Engineer: The target is a proteasome beta subunit from Enterobacterales: MTTVAWDGKTLASDTQASTGDVVCSRNEQKIYTAPSSGWEVYGDKILAIGCSGDCGAEMELQDLMANGMTYATEFLPTFGFSAIAIIGAGRAYVISKKEGDTRANISLQVEPYAIGSGGLIARTAMRCGKDAREAVQVAIEMDCYSGGNVDSFTIDQPAFIIVRKD

The starting minibinder is: MGRLMRRFRRRYPRLGRELDLLERIFDRFFAFVVRSGEKSSYEAAYRYALRFLYRAFLALVFGYKV

Predicted structure:
């Protein structure tokens, strides 16, 4: 269970992992950045992903993206998961698969979005003006399956904005 | 892999379905990684497959969710 939020510039997540109602980690990595060899979904280069669901699904997804993923790509039936895969500013794929299925559902998302047990909380927070990091923080406070810290990946030049370092 | 898994199944028969699933996960994922051919190192492919198997084990046995 998790919270992953995308506001069009920043992909953010909590860092809690659990088994049932027991917290197992407050430092679980859920955001992954593409290696130099690259990730592709429908021929689009993926910059980063945020993952929710069965432990291990994140490794399968990364491997399949490394070989180029489409609607026809075959997954193991083992894992149910959801992920947000960043294409660029304001553009992401939402990828989901139920346990037992060998195909993932892949849809383009051009609005702020969030997944996981705290997804609705985070989506509501973003609708009310919060950014992705703030939305994840709200979900950590309200969703018992979200917790730990807020990790994030921000596009260095989202929509032609240059970030100045001091 | 086959011989070790068959011995384990005999020792712990109640885990047979879970072990069959883990074996399929390992074989498919390892074969997929090796067939993708991106690494010259067989050791690196094994380490990746073992880490994947460990994470799958956490999910299947303990219900570990991220």
């Amino acid at each position: 269970m998790t919270t992953v939020a995308w506001d069009g510039k920043t992909l953010a997540s909590d860092t809690q992992a659990s088994t049932g109602d027991v917290v197992c980690s407050r430092n679980e990595q859920k955001i992954y950045t593409a290696p130099s060899s690259g990730w592709e979904v429908y021929g689009d280069k993926i910059l980063a992903i945020g993952c929710s669901g069965d432990c291990g699904a994140e490794m399968e997804l990364q491997d399949l993206m490394a070989n180029g993923m489409t609607y026809a790509t075959e997954f193991l039936p083992t894992f149910g998961f959801s992920a947000i895969a960043i294409i660029g500013a304001g553009r992401a794929y939402v990828i989901s698969k139920k346990e037992g299925d060998t195909r993932a559902n892949i849809s383009l998302q051009v609005e702020p979005y969030a997944i996981g047990s705290g997804g609705l909380i985070a989506r509501t927070a973003m609708r009310c003006g919060k950014d992705a990091r703030e939305a994840v923080q709200v979900a950590i406070e309200m969703d018992c399956y979200s917790g730990g810290n807020v990790d994030s990946f921000t596009i260095d030049q989202p929509a032609f904005i240059i970030v100045r370092k001091d | 892999m086959g011989r070790l898994m068959r011995r384990f199944r005999r020792r712990y028969p109640r885990l047979g379905r879970e072990l069959d699933l883990l074996e399929r996960i390992f074989d498919r994922f390892f074969a997929f990684v090796v067939r993708s051919g991106e690494k010259s190192s067989y050791e690196a492919a094994y380490r990746y497959a073992l880490r994947f198997l460990y994470r799958a084990f956490l999910a299947l046995v303990f219900g570990y969710k991220v």

How does it sit?

Analyst: Every structure and binding effect here is inferred by computation, not observed. The binder's second and third helices cover target M59, L76 and F79. Binder R55 forms salt bridges with target E28 and E58, while the tail, Y64 to V66, makes backbone hydrogen bonds to target S18, G53 and C55.

Engineer: The first round is L53A, in helix 3. What does the leucine touch?

Analyst: Nothing on the target consistently. The variant ranks better and becomes the parent, the design that later mutations build on. Alanine makes no steady contact either, so the interface doesn't explain the gain.

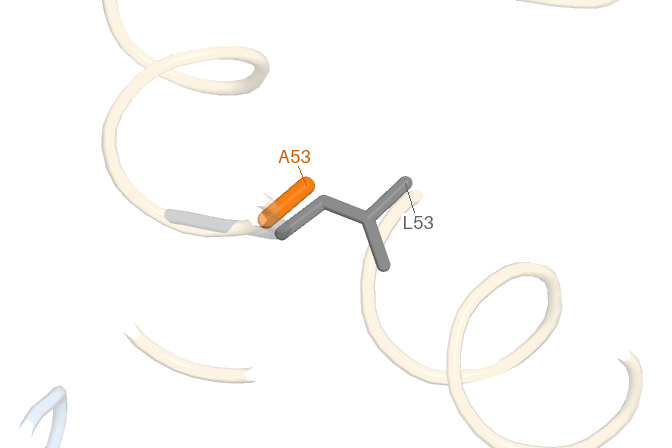
L53A has no target residue nearby; close-ups show old side chains in gray, new ones in orange and target residues in blue. Each close-up shows one of several predicted models, with close polar atoms joined by dashes; a bond that most other predictions lack is treated as absent in the text.

Engineer: Next, F32E, V33I, R51V and R55E together?

Analyst: Binder F32 rests on target D63 and L64, V33 and R51 only graze the surface, and R55 pairs with target E28 and E58. This ranks far worse, with no reliable placement. New glutamates facing acidic residues could be repelled, though no mutation is isolated.

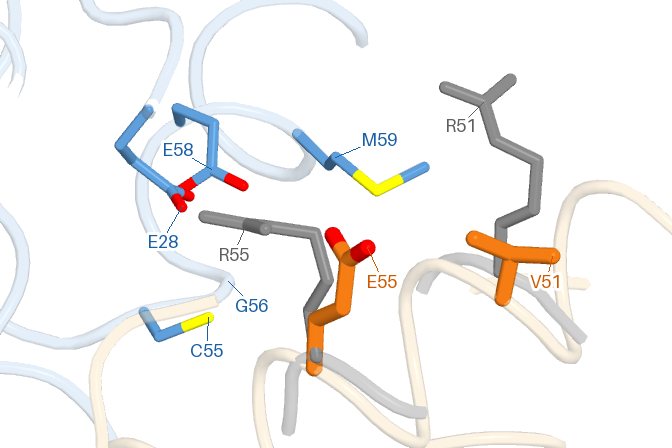
R55E and R51V, laid onto the earlier pose, near target E28, E58 and M59.

Engineer: What about Y48D with A56Y?

Analyst: Binder Y48 lies against target M59, and A56 against target F79. The pair ranks far worse and yields no trustworthy pose. Charge beside methionine or crowding near phenylalanine might be responsible.

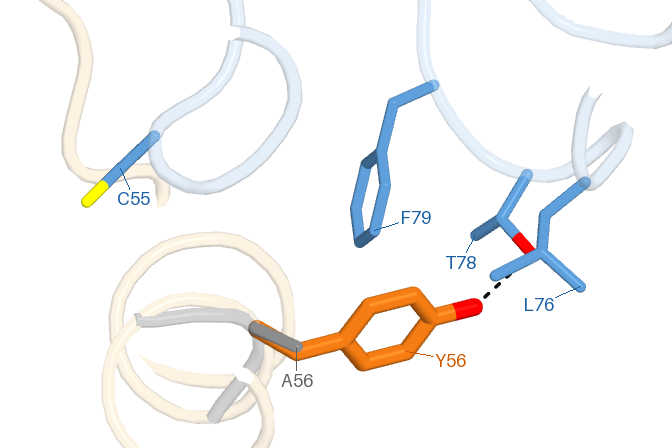
A56Y with target C55, L76, T78 and F79.

Engineer: And F52Y alone?

Analyst: The phenylalanine nestles among target G56, M59, E60, L76 and F79. Tyrosine ranks far worse, leaving the pose uncertain. In this arrangement, its hydroxyl may be buried without a partner.

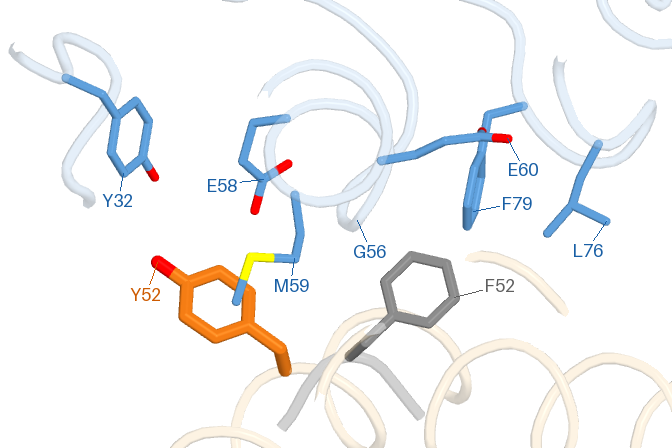
F52Y among target G56, M59, E60, L76 and F79.

Engineer: How do L21E and A59S fare?

Analyst: Binder L21 has no lasting contact, and A59 touches target C55. Together they rank better and are kept. E21 hydrogen-bonds to target T78, while S59 bonds to the backbone of target C55 and touches D54. Either new polar link could help.

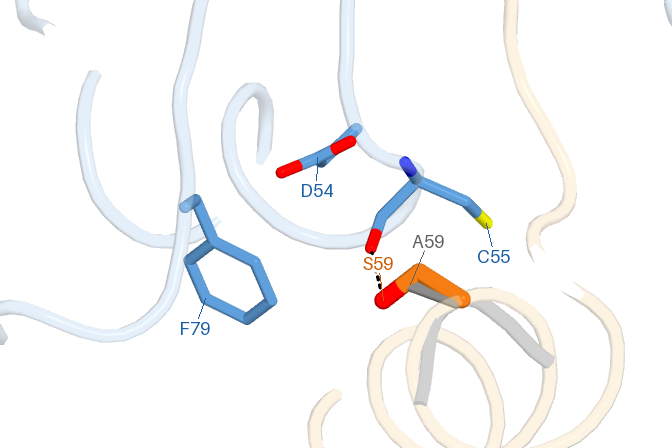
A59S beside target D54, C55 and F79.

Engineer: Then R28E, F29W, E38D and F52L?

Analyst: Binder R28 touches target L76, F29 and E38 sit by target D63, and F52 fills the patch around target M59 and F79. The set ranks worse. W29 gains a hydrogen bond to target D63, but L52 no longer reaches target E60 or L76, and binder F32 loses contacts. Those losses may outweigh the gain.

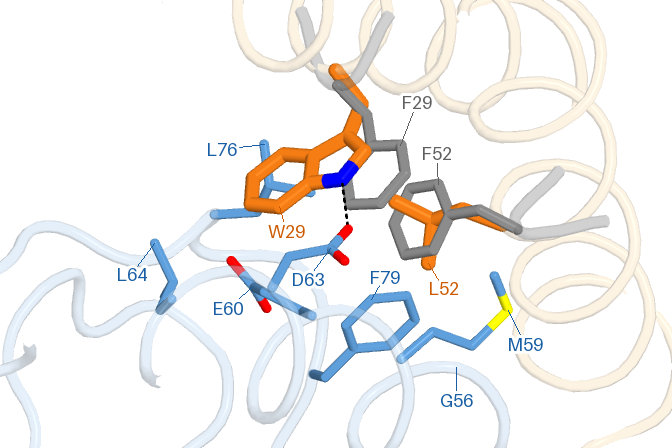
F52L and F29W with target M59, E60, D63, L76 and F79.

Engineer: What does F52Y do on the current parent?

Analyst: F52 still contacts target M59, E60, L76 and F79. Again the mutation ranks far worse. Tyrosine occupies that patch without a hydrogen bond to the target, and binder S59 loses its bond to target C55, consistent with a poorly accommodated hydroxyl.

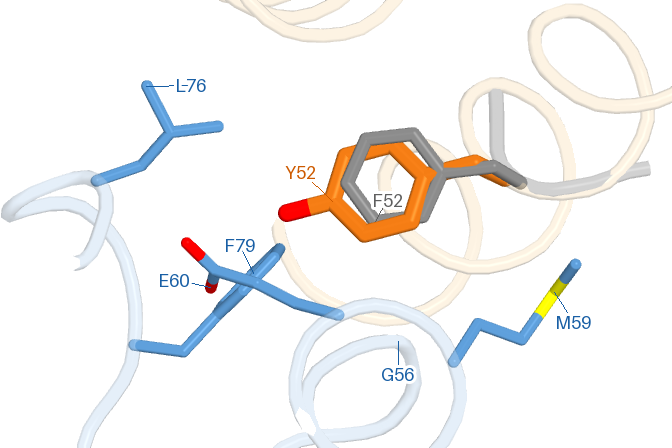
F52Y with target G56, M59, E60, L76 and F79.

Engineer: And L60I?

Analyst: The leucine leans on target T78. The variant ranks about the same, so the parent stays. Isoleucine keeps that contact, suggesting either shape fits.

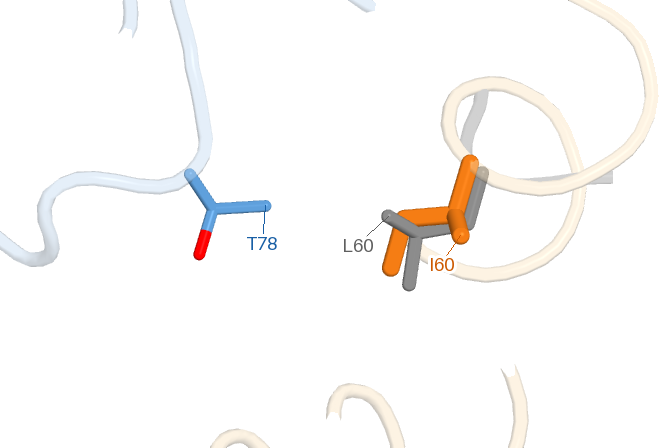
L60I beside target T78.

Engineer: Now F8L, I25L, F32Y and F52Y together?

Analyst: Binder F8 has no steady contact, I25 meets target L76, F32 meets target D63, L64 and N67, and F52 sits as before. This combination ranks better and becomes the parent.

The pose shifts. Binder Y32 hydrogen-bonds to target W39, and binder Y52 to the target's own Y32. L25 reaches target F79, while binder R28 and R35 form salt bridges with target D63. The shift plausibly gives the Y52 hydroxyl the partner it lacked, though no single mutation can take the credit.

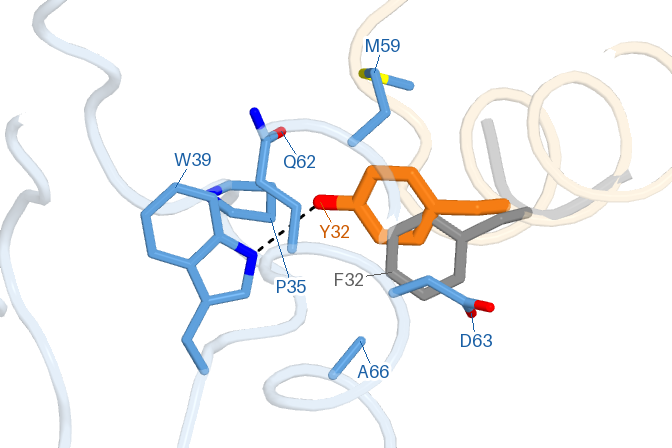
F32Y, with the old binder laid onto the new pose, near target W39, Q62 and D63.

Engineer: What happens with E38K?

Analyst: This loop glutamate touches target P35 and hydrogen-bonds to the backbone of target S36. Lysine ranks worse. It merely brushes target A66 and N67, so losing that bond is a likely cost.

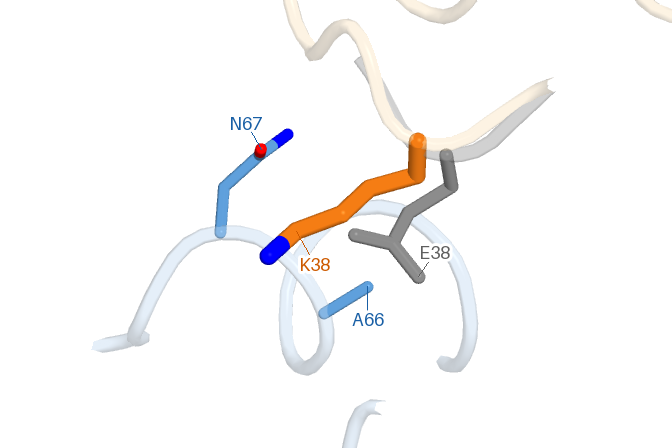
E38K, with the old binder laid onto the new pose, near target A66 and N67.

Engineer: Take L8F, E21R, K39Y and Y52F.

Analyst: Binder L8 and K39 lack steady contacts, E21 bonds to target T78, and Y52 to target Y32. The result ranks far worse. R21 lies against target L76 and P77, and F52 keeps the tyrosine's packing, but both hydrogen bonds vanish, as does binder R35's salt bridge. Any of these losses could matter.

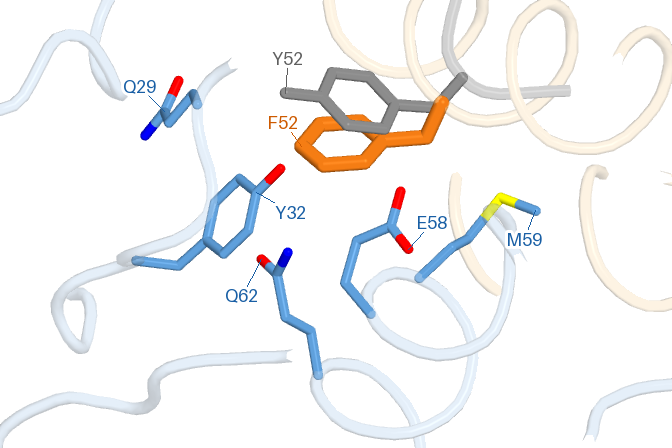
Y52F with target Y32, E58 and M59.

Engineer: In the tail, Y64H and V66P?

Analyst: Y64 lies across target A17, C24 and C55 and hydrogen-bonds to target E28. V66 makes backbone bonds to target T2 and G53. The pair ranks worse. Histidine only skims the surface, and the G53 bond disappears, probably because proline has no backbone NH.

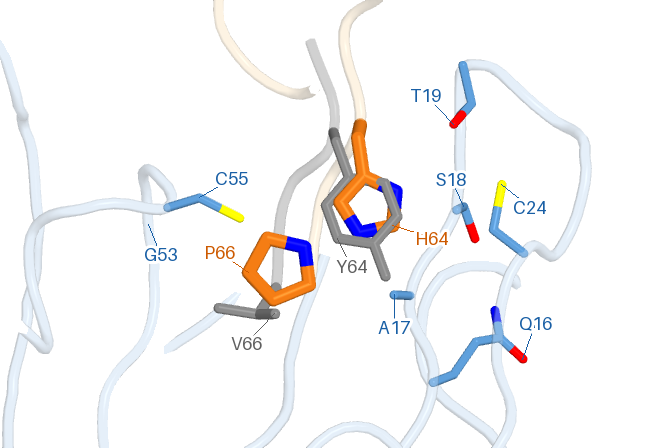
V66P and Y64H near target A17, C24, G53 and C55.

Engineer: What about the binder's Y32F?

Analyst: That tyrosine bonds to target W39 and rests on target M59, Q62, D63 and A66. Removing just its hydroxyl ranks far worse. Phenylalanine retains only the D63 contact, suggesting the hydrogen bond holds the ring in place.

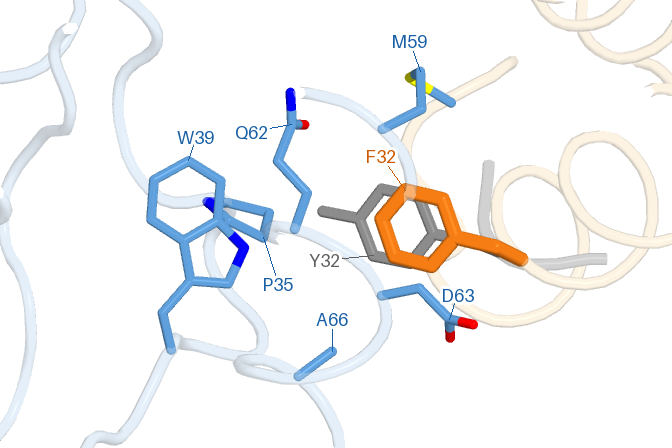
Y32F with target W39, M59, Q62, D63 and A66.

Engineer: R24H plus S36D?

Analyst: Binder R24 grazes target L76 and T78, while S36 touches target P35 and makes a backbone bond to S37. The variant ranks far worse. The pose moves, and D36 bonds to target N67 but sits near acidic D63. Binder Y32 loses its bond to target W39, and R28 its salt bridge. Repulsion may contribute.

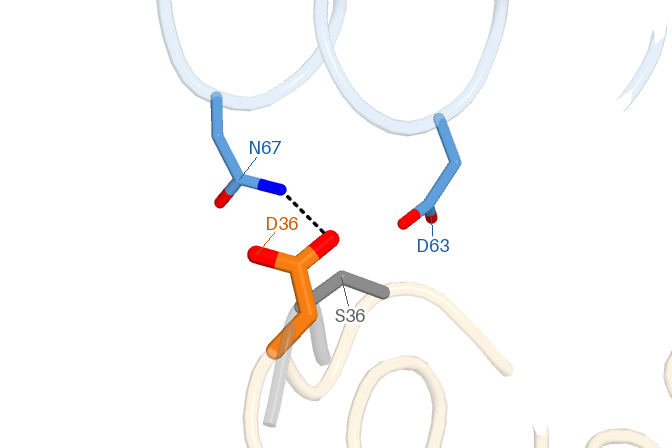
S36D, with the old binder laid onto the new pose, near target D63 and N67.

Engineer: Consider E21N, S36W, K39H and A56F.

Analyst: Binder E21 bonds to target T78, S36 meets target P35, K39 has no steady partner, and A56 meets target F79. This ranks far worse, without a dependable pose. Large rings replacing small interface residues may simply not fit.

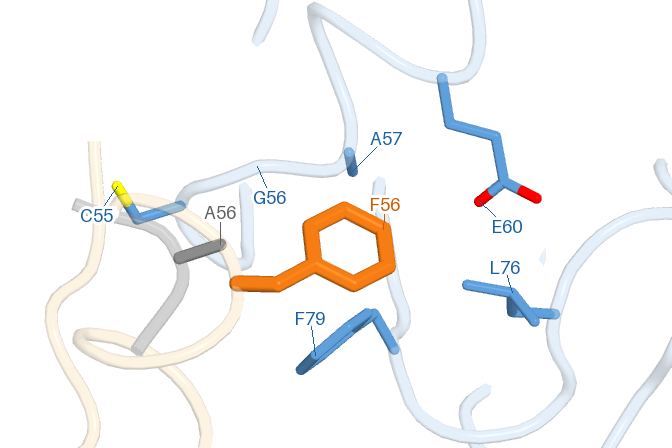
A56F among target C55, G56, L76 and F79.

Engineer: And L15Y?

Analyst: This loop leucine makes no steady target contact. Tyrosine ranks better and is carried forward. It makes none either, although binder R55 now also presses against target E28, and L60 against target F79. Any benefit seems indirect.

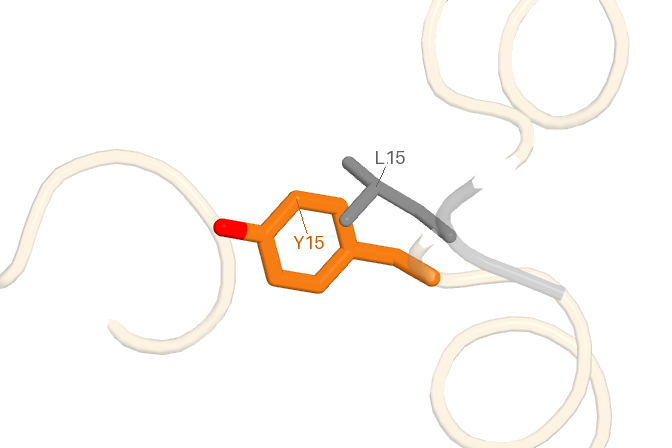
L15Y, with the old binder laid onto the new pose and no target residue nearby.

Engineer: How about R55Y with K65H?

Analyst: R55 forms a salt bridge with target E28 and bonds to target Y32, while K65 pairs with target D54. The variant ranks far worse. Y55 retains only contact with target C55, and H65 hydrogen-bonds to target D54. Losing both salt bridges probably hurts.

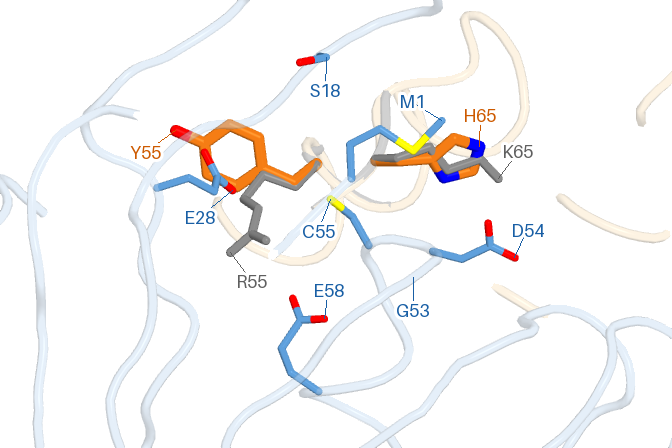
K65H and R55Y near target S18, E28, D54 and C55.

Engineer: Which design comes out best overall?

Analyst: The L15Y parent, which also carries F8L, L21E, I25L, F32Y, F52Y, L53A and A59S. It ranks far better than the start, with a confident predicted interface: MGRLMRRLRRRYPRYGRELDELERLFDRFFAYVVRSGEKSSYEAAYRYALRYAYRAFLSLVFGYKV

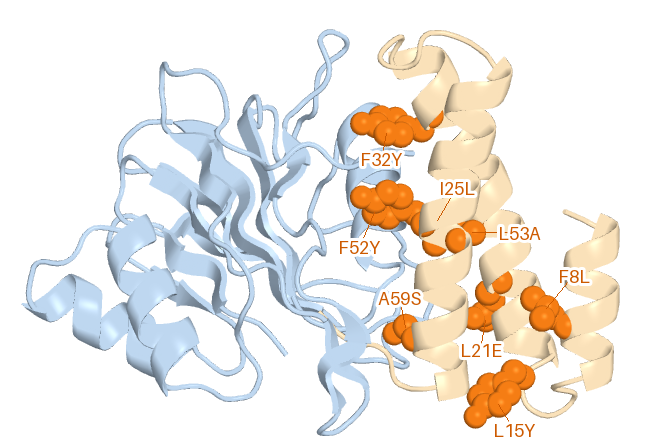
The final complex, with the target pale blue, the binder pale orange and changed side chains as orange spheres.

Engineer: So what does this target want from a binder?

Analyst: The predictions favor nonpolar side chains at binder 25, 29 and 60 over target M59, L76 and F79, with polar anchors around them. Binder Y32, bonding to target W39, has the clearest support. Y52 suits the shifted pose, where it reaches target Y32, but ranks far worse when introduced alone.

They also favor positive R55 and K65 facing target E28 and D54, hydrogen bonding from binder E21 and S59, and a tail with aromatic Y64 and free backbone bonding at 66. Avoid lysine at binder 38. On weaker evidence from combined mutations, avoid bulk at 36 and 56, proline at 66, and new acidic side chains facing target E28, E58 or D63.